# Mutating a minibinder against a winged helix-turn-helix regulator

The starting binder covers a mostly helical surface of its target, a winged helix-turn-helix transcriptional regulator, where nonpolar side chains lie among arginines and other polar groups.

Target sequence: MANDTEKAWAWIQRQTSFTRAELAEATGVGLKSCSGIIQNLKNQGLIKVTAYPTGERFKGGFKPRRYKPVKGATLLGRGHSRKAKHRRGTGQQRLWQSMRILRTFTYPDLVATAEVSISTARTYCCLLIRFGYVRVVRPRPDHLPNAQRTGQCASFRLVKDSGPIAPKRQGDGLYDTNLKKEIHHDVA

Starting binder, 85 residues: SLDEFEDAIDELERFYEERVPRGSRAYRLLRRAFRLLDRLFRKARRGRGISPIIFAAGYRVLERFKETGDEDELEDLIEMLERYA

Here is the predicted structure of the unmutated complex.
Amino acid sequence: MANDTEKAWAWIQRQTSFTRAELAEATGVGLKSCSGIIQNLKNQGLIKVTAYPTGERFKGGFKPRRYKPVKGATLLGRGHSRKAKHRRGTGQQRLWQSMRILRTFTYPDLVATAEVSISTARTYCCLLIRFGYVRVVRPRPDHLPNAQRTGQCASFRLVKDSGPIAPKRQGDGLYDTNLKKEIHHDVA
Amino acid sequence: SLDEFEDAIDELERFYEERVPRGSRAYRLLRRAFRLLDRLFRKARRGRGISPIIFAAGYRVLERFKETGDEDELEDLIEMLERYA
């Protein structure tokens, strides 16, 4: 059946506003779990705070924080299950932003600044190299001992900064929203 | 080192305070960026595992801003720093 988040969201959409306690009572979900659900929904932009606690109105405590659903928003249901394509697009956007900020970088730099796995960083960087956006500045020194290798990672440079939107794979090519055109790796 | 980054960023902060009009958007963005970096320096000194590349990113953008005045790039930096602050 529906998980706790789905049950909570269904009830939330019927409310003008609610508190954590009201959500817990209505759904039968424990208060701690409701805190996690509320934080998750808030992070997704599906609810927002309508009233903050104030100590000046109560002896012994604050008024509870109140939330309301964002009109027209839908629980994607697929927010966590947006296909790997969508998640890679989100990770791709963070990677692209990091590349534009750093200009010259290594895979560990991208991992640290974009919050992606090293595999994700490598995959997208290699895609951008194929299509002429990124160039290798220093290849990985595979012939060096491991201790020296940890200090001498391959490095790359962003050489084509087309704008704020990460170029993305489209079919056999790469689509660049900033330029509003498809890019082919055989074209300089 | 962390000390070297902090010194360099402090010097950049003084540079901009002397030159950027206080009512400008650039001033507001710069102040936000420097406040975020200060918070991150405090976290790093408490051992919170902030990668040095985060401070390098801050320095590189703030240094480029001297020549570019690119407020969009500065907003991008702020967005990155907010994820860690």

Binder helices 3 and 4 rest against target I101, L102 and T113, and form salt bridges to target R100 and R103. All structures and binding effects here are computed estimates that only experiments could confirm.

Each mutant is made from, and compared with, the incumbent, the best design so far. Residues belong to the binder unless marked as the target's.

## L77S and E79K

Q: What do L77S and E79K do in helix 4?

A: The mutant ranks worse. The binder adopts a different pose, where S77 hydrogen-bonds to the backbone of target I101, which leucine only grazed. K79 loses glutamate's hydrogen bond to target Q97.

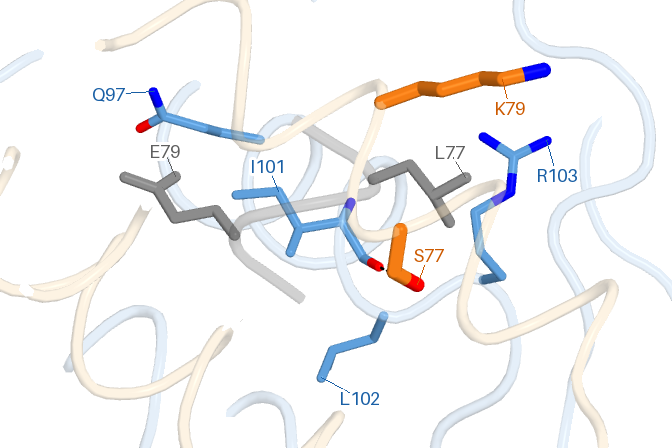
L77S and E79K near target Q97, I101, L102 and R103, with old side chains gray, new ones orange and target residues blue. Throughout, dashed lines are the polar contacts of just the one model drawn; the text goes by what most predictions agree on, which may be fewer bonds.

## R45Y and Y84L

Q: How does R45Y fare with Y84L?

A: The pair is predicted to be harmless, and the incumbent stays. Position 45, in helix 2, has no lasting contact either way. In a shifted pose, L84 still touches target E115 but gives up tyrosine's packing on target T113 and hydrogen bond to target A112's backbone.

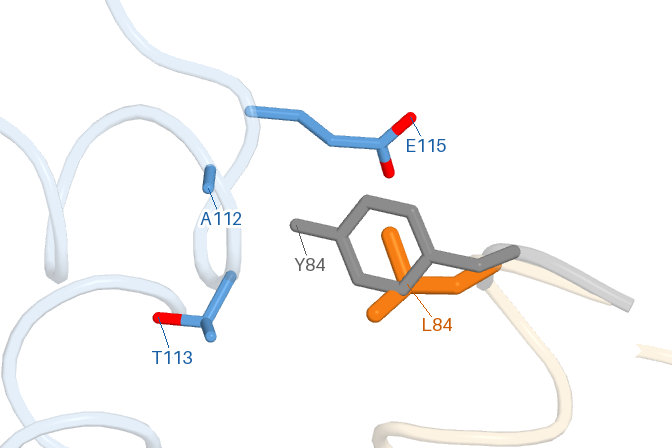
Y84L near target A112, T113 and E115, with the old binder overlaid on the new pose.

## R60L and E79D

Q: What follows from R60L and E79D?

A: Computed binding goes up, and both mutations carry forward. In helix 3, R60's hydrogen bonds to the backbone of target L102 and T104 give way to leucine packing against target L102. The shorter D79 loses the bond to target Q97. Pairing two nonpolar side chains plausibly helps, though neither mutation is tested alone.

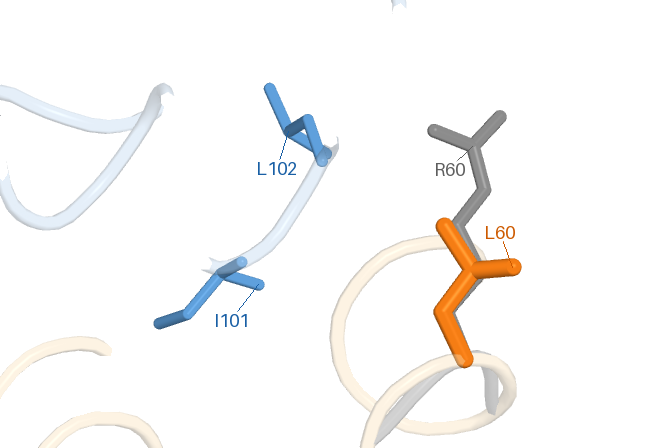
R60L beside target I101 and L102, with the old binder overlaid on the new pose.

## R64Y and Y84E

Q: What happens with R64Y and Y84E?

A: This mutant ranks far worse. In the incumbent, R64 and Y84 hydrogen-bond to the target backbone at I101 and A112, respectively. Losing those bonds may matter, but the mutant cannot be placed reliably, so its contacts are unknown.

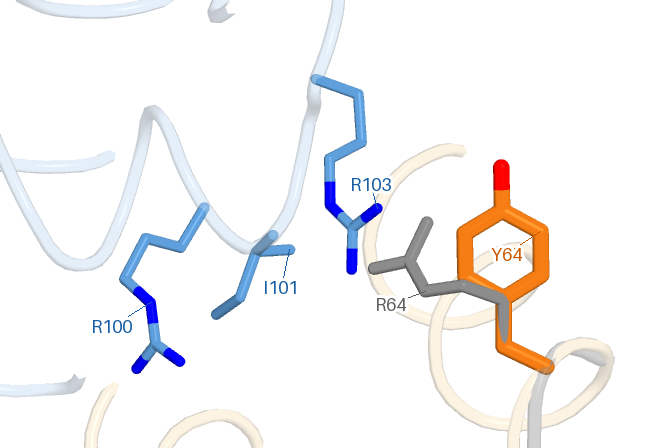
R64Y superimposed on the earlier pose, near target R100, I101 and R103.

## R28Y and E73A

Q: Where do R28Y and E73A leave the design?

A: Computed binding goes down sharply. Y28, in helix 2, removes a positive charge near target R20 but makes no stable contact, while A73, in helix 4, loses the salt bridge to target R103. The binder docks differently, and either mutation could be responsible.

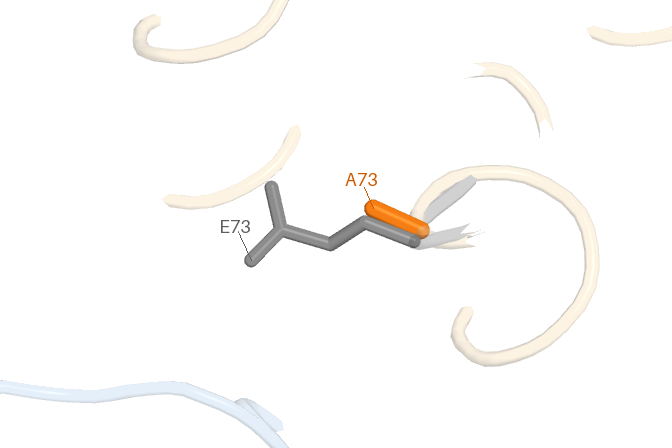
E73A, with the old binder overlaid on the new pose and no target residue close enough to draw.

## E13R and Y84F

Q: What is the effect of E13R with Y84F?

A: The mutant ranks better and becomes the incumbent. Neither residue at position 13, in helix 1, engages the target. Lacking tyrosine's hydroxyl, F84 drops the bond to target A112 and lies against target T113 as well as E115. The pose shifts, and D76 and R83 gain hydrogen bonds to target Q97, which may contribute.

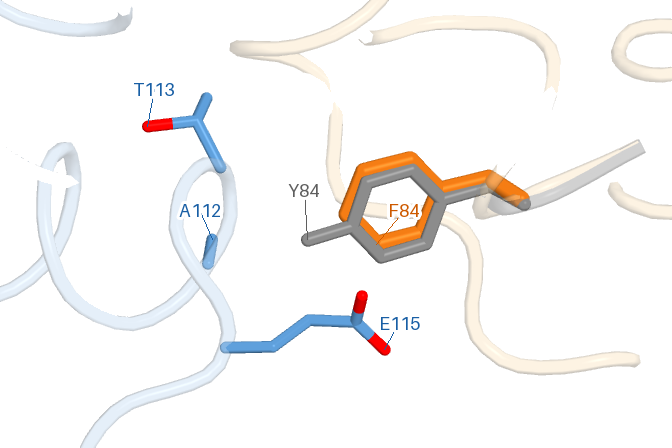
Y84F near target A112, T113 and E115, with the old binder overlaid on the new pose.

## R25E and A57I

Q: How do R25E and A57I compare with the incumbent?

A: Together they are predicted to be very harmful. E25, in helix 2, turns a like-charge approach to target R20 into a salt bridge. I57 presses on target L102 and T113, where alanine hardly reached the surface, but L60 and V61 lose their packing. The added bulk may displace these helix 3 neighbours.

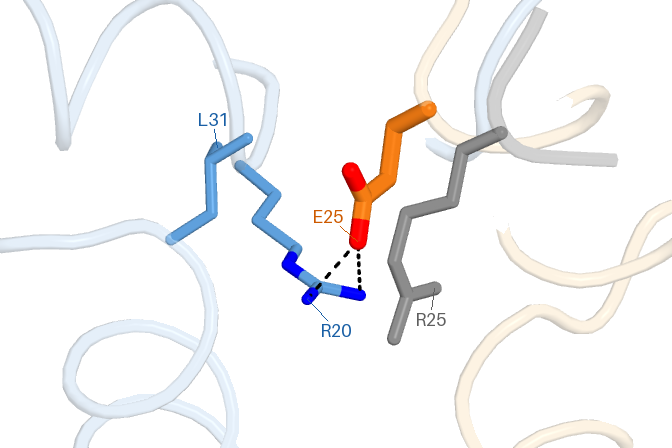
R25E beside target R20 and L31.

## T68D and E73I

Q: What comes of T68D and E73I?

A: The ranking is essentially unchanged, so neither is kept. Position 68 has no lasting contact before or after. I73 trades the salt bridge to target R103 for packing against target R100, suggesting that this bridge is replaceable.

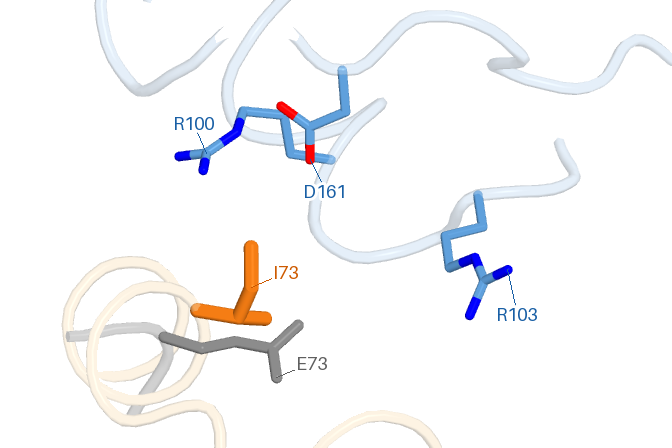
E73I near target R100, R103 and D161.

## R25E and R48E

Q: What does R25E do alongside R48E?

A: The pair is predicted to be helpful, and both are kept. E25 again bridges to target R20, while loop position 48 still has no steady partner. As the pose shifts, D72 engages target R65 and R100, and E75 meets target R65. A more negative binder may suit this arginine-rich surface. The result also points to A57I as the earlier liability.

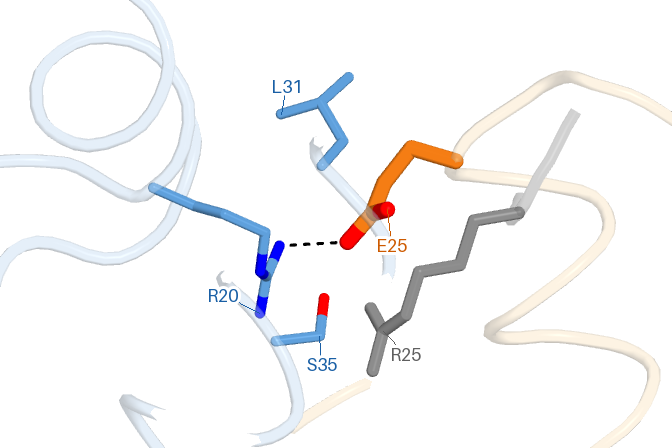
R25E near target R20, L31 and S35.

## E73L and L77F

Q: How does the design respond to E73L and L77F?

A: It ranks much worse. E73 had bridged to target R103, and L77 had just brushed target I101. Phenylalanine might crowd that spot, but without a trustworthy pose the cause stays open.

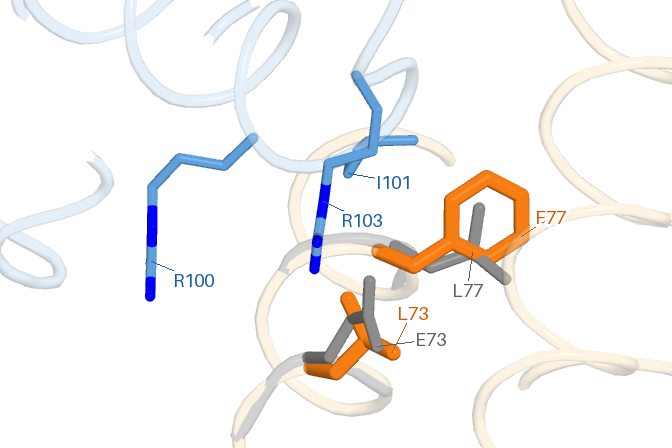
E73L and L77F superimposed on the earlier pose, near target R100, I101 and R103.

## M80Q and F84Y

Q: What about M80Q with F84Y?

A: Computed binding goes down steeply. M80 had nestled against target S98, I101 and T113. In a different pose, Q80 touches target I101 and hydrogen-bonds to target R103, while Y84 leaves target T113 and E115. Since earlier designs accommodate Y84, polar glutamine at a packing position is the likelier cause.

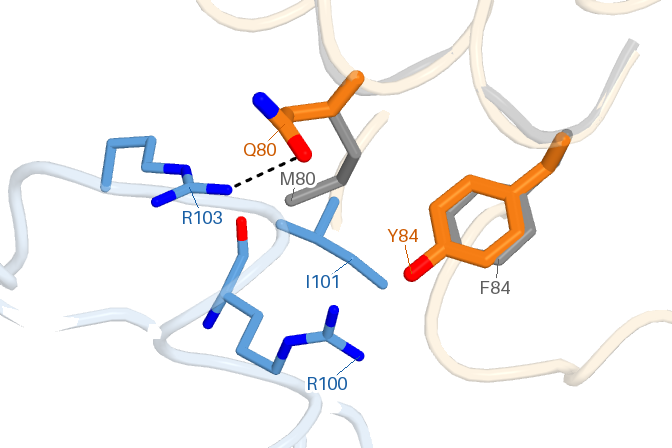
M80Q and F84Y near target R100, I101 and R103, with the old binder overlaid on the new pose.

## D72N and R83E

Q: What changes with D72N and R83E?

A: The mutant ranks far worse. Neutral N72 loses the salt bridges to target R65 and R100. R83 had bonded to target Q97, T113 and E115, whereas E83 pairs with target R100 in a different pose. Two polar networks go at once, which probably explains the drop.

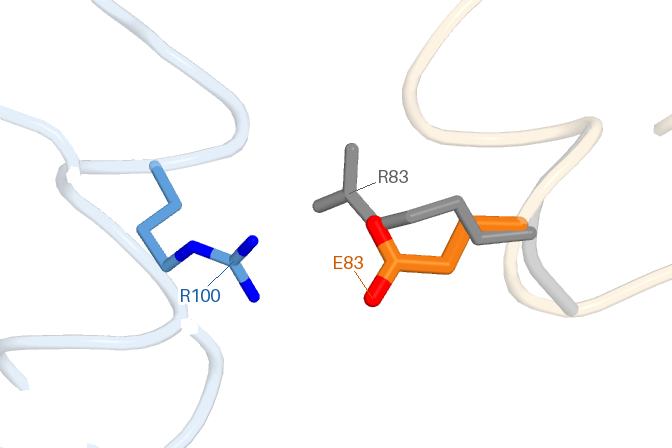
R83E beside target R100, with the old binder overlaid on the new pose.

## I53H and G69N

Q: How do I53H and G69N fare?

A: They are predicted to be strongly harmful. H53 hydrogen-bonds to target D109 but abandons isoleucine's packing against target L102 and T113. Loop residue N69 reaches target R57 and R65, where glycine only skimmed target F62. The pose shifts and E25 loses its bridge, so the new contacts apparently fail to compensate.

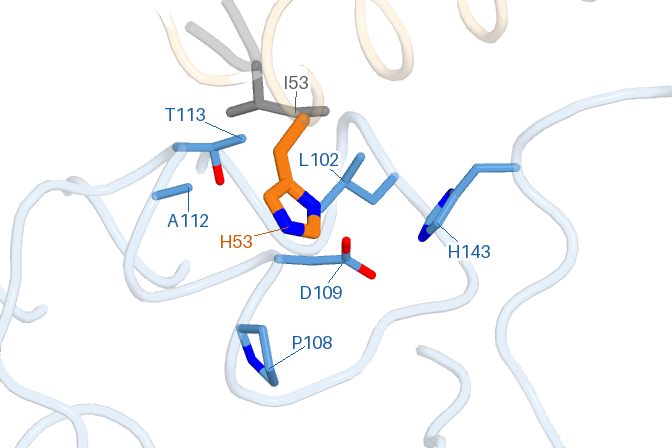
I53H among target L102, P108, D109, A112 and T113.

## S51F and V61I

Q: What results from S51F and V61I?

A: Computed binding goes down a long way. Loop residue S51 had lightly touched target A112, and V61 had rested on target I101. Both replacements are larger and might not fit, but no reliable pose emerges to show this.

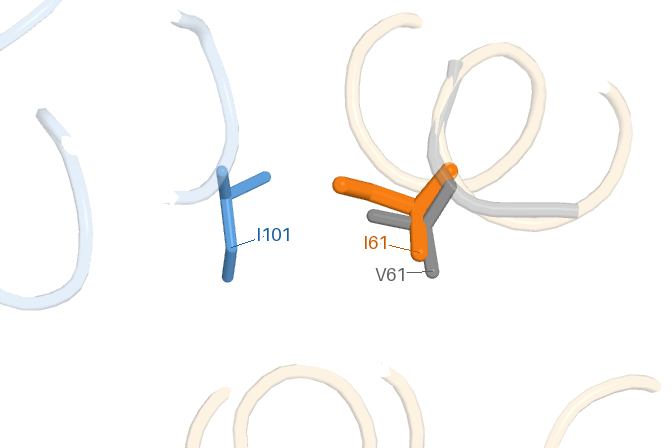
V61I superimposed on the earlier pose, beside target I101.

## E73D and R83Y

Q: Where does the mutant with E73D and R83Y rank?

A: It ranks worse than the incumbent. D73 switches its salt bridge from target R103 to R100. Y83 contacts target R88 and hydrogen-bonds to target E115, but lacks arginine's salt bridge there and its bonds to target Q97 and T113, which may be the cost.

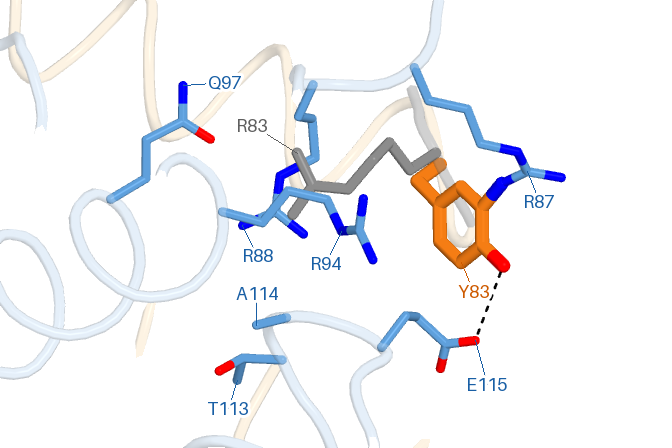
R83Y near target R88, R94, Q97, T113 and E115.

## R64D and F84K

Q: What do R64D and F84K bring?

A: The prediction is that they are very harmful. D64 loses the hydrogen bond to target I101's backbone. K84 leaves target T113, bonding instead to target A112's backbone and bridging to target E115. The shifted pose also separates D72 from target R100, and these losses seem to outweigh lysine's gains.

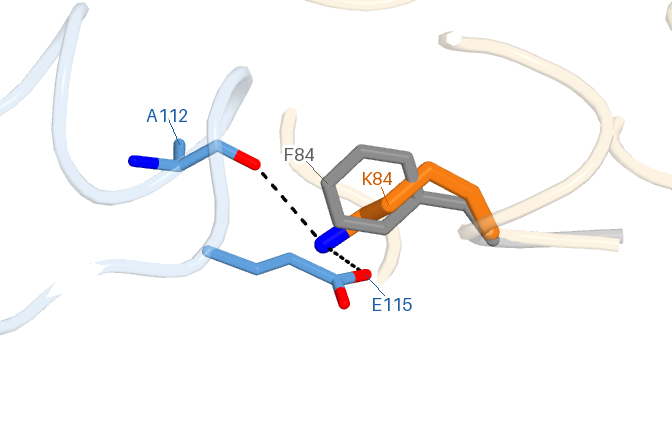
F84K near target A112 and E115, with the old binder overlaid on the new pose.

## R45Y and F84L

Q: What happens when R45Y accompanies F84L?

A: Computed binding holds about level, and the incumbent stays. Position 45 again finds no partner, and L84 keeps target E115 but loses target T113. The shifted binder gives up E25's bridge to target R20 while E71 gains one to target R65, perhaps an even exchange.

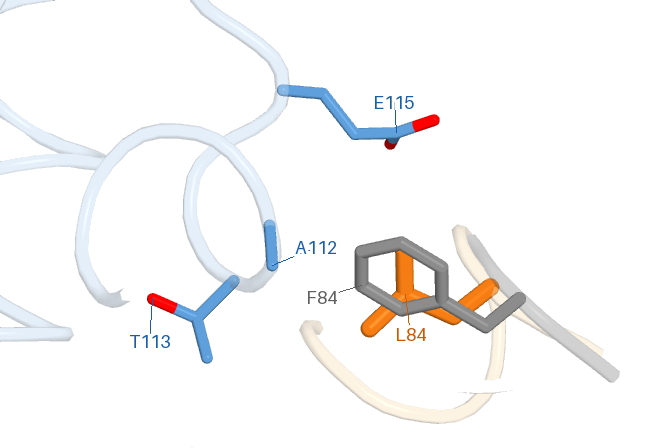
F84L near target A112, T113 and E115, with the old binder overlaid on the new pose.

## The final design and what the target wants

Best design overall: SLDEFEDAIDELRRFYEERVPRGSEAYRLLRRAFRLLDRLFRKARRGEGISPIIFAAGYLVLERFKETGDEDELEDLIDMLERFA

It carries E13R, R25E, R48E, R60L, E79D and Y84F, and ranks far better than the start, with a confidently predicted interface.

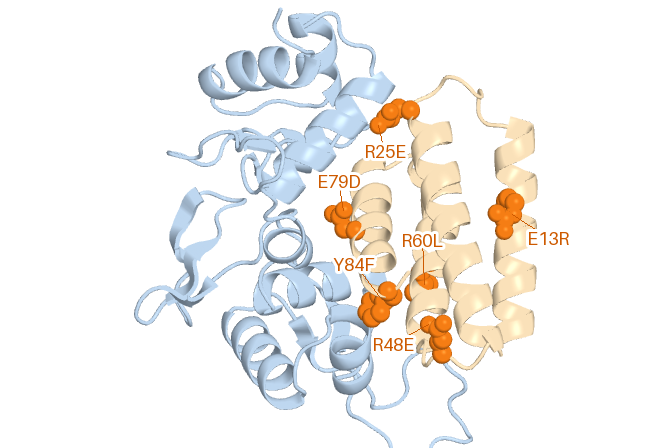
The final complex, with the target pale blue, the binder pale orange and side chains that differ from the start as orange spheres.

The predictions favor a nonpolar centre, with I53, I54, L60, V61 and M80 covering target I101, L102 and T113. At its edge, position 84 suits phenylalanine and tolerates leucine.

Around that centre, they favor arginine at 64 to reach target I101's backbone, and at 83 to bond with target Q97, T113 and E115. Acidic residues suit the basic rim: D72 and D76 pair with target R65 and R100, and D79 with target K42 and R65. The bridges from E25 and E73 appear more exchangeable.

Because mutations come in pairs, individual blame remains an inference. Still, the predictions argue against polar replacements at 53 and 80, extra bulk at 51, 57, 61 and 77, and removing or reversing the charges at 64, 72 and 83.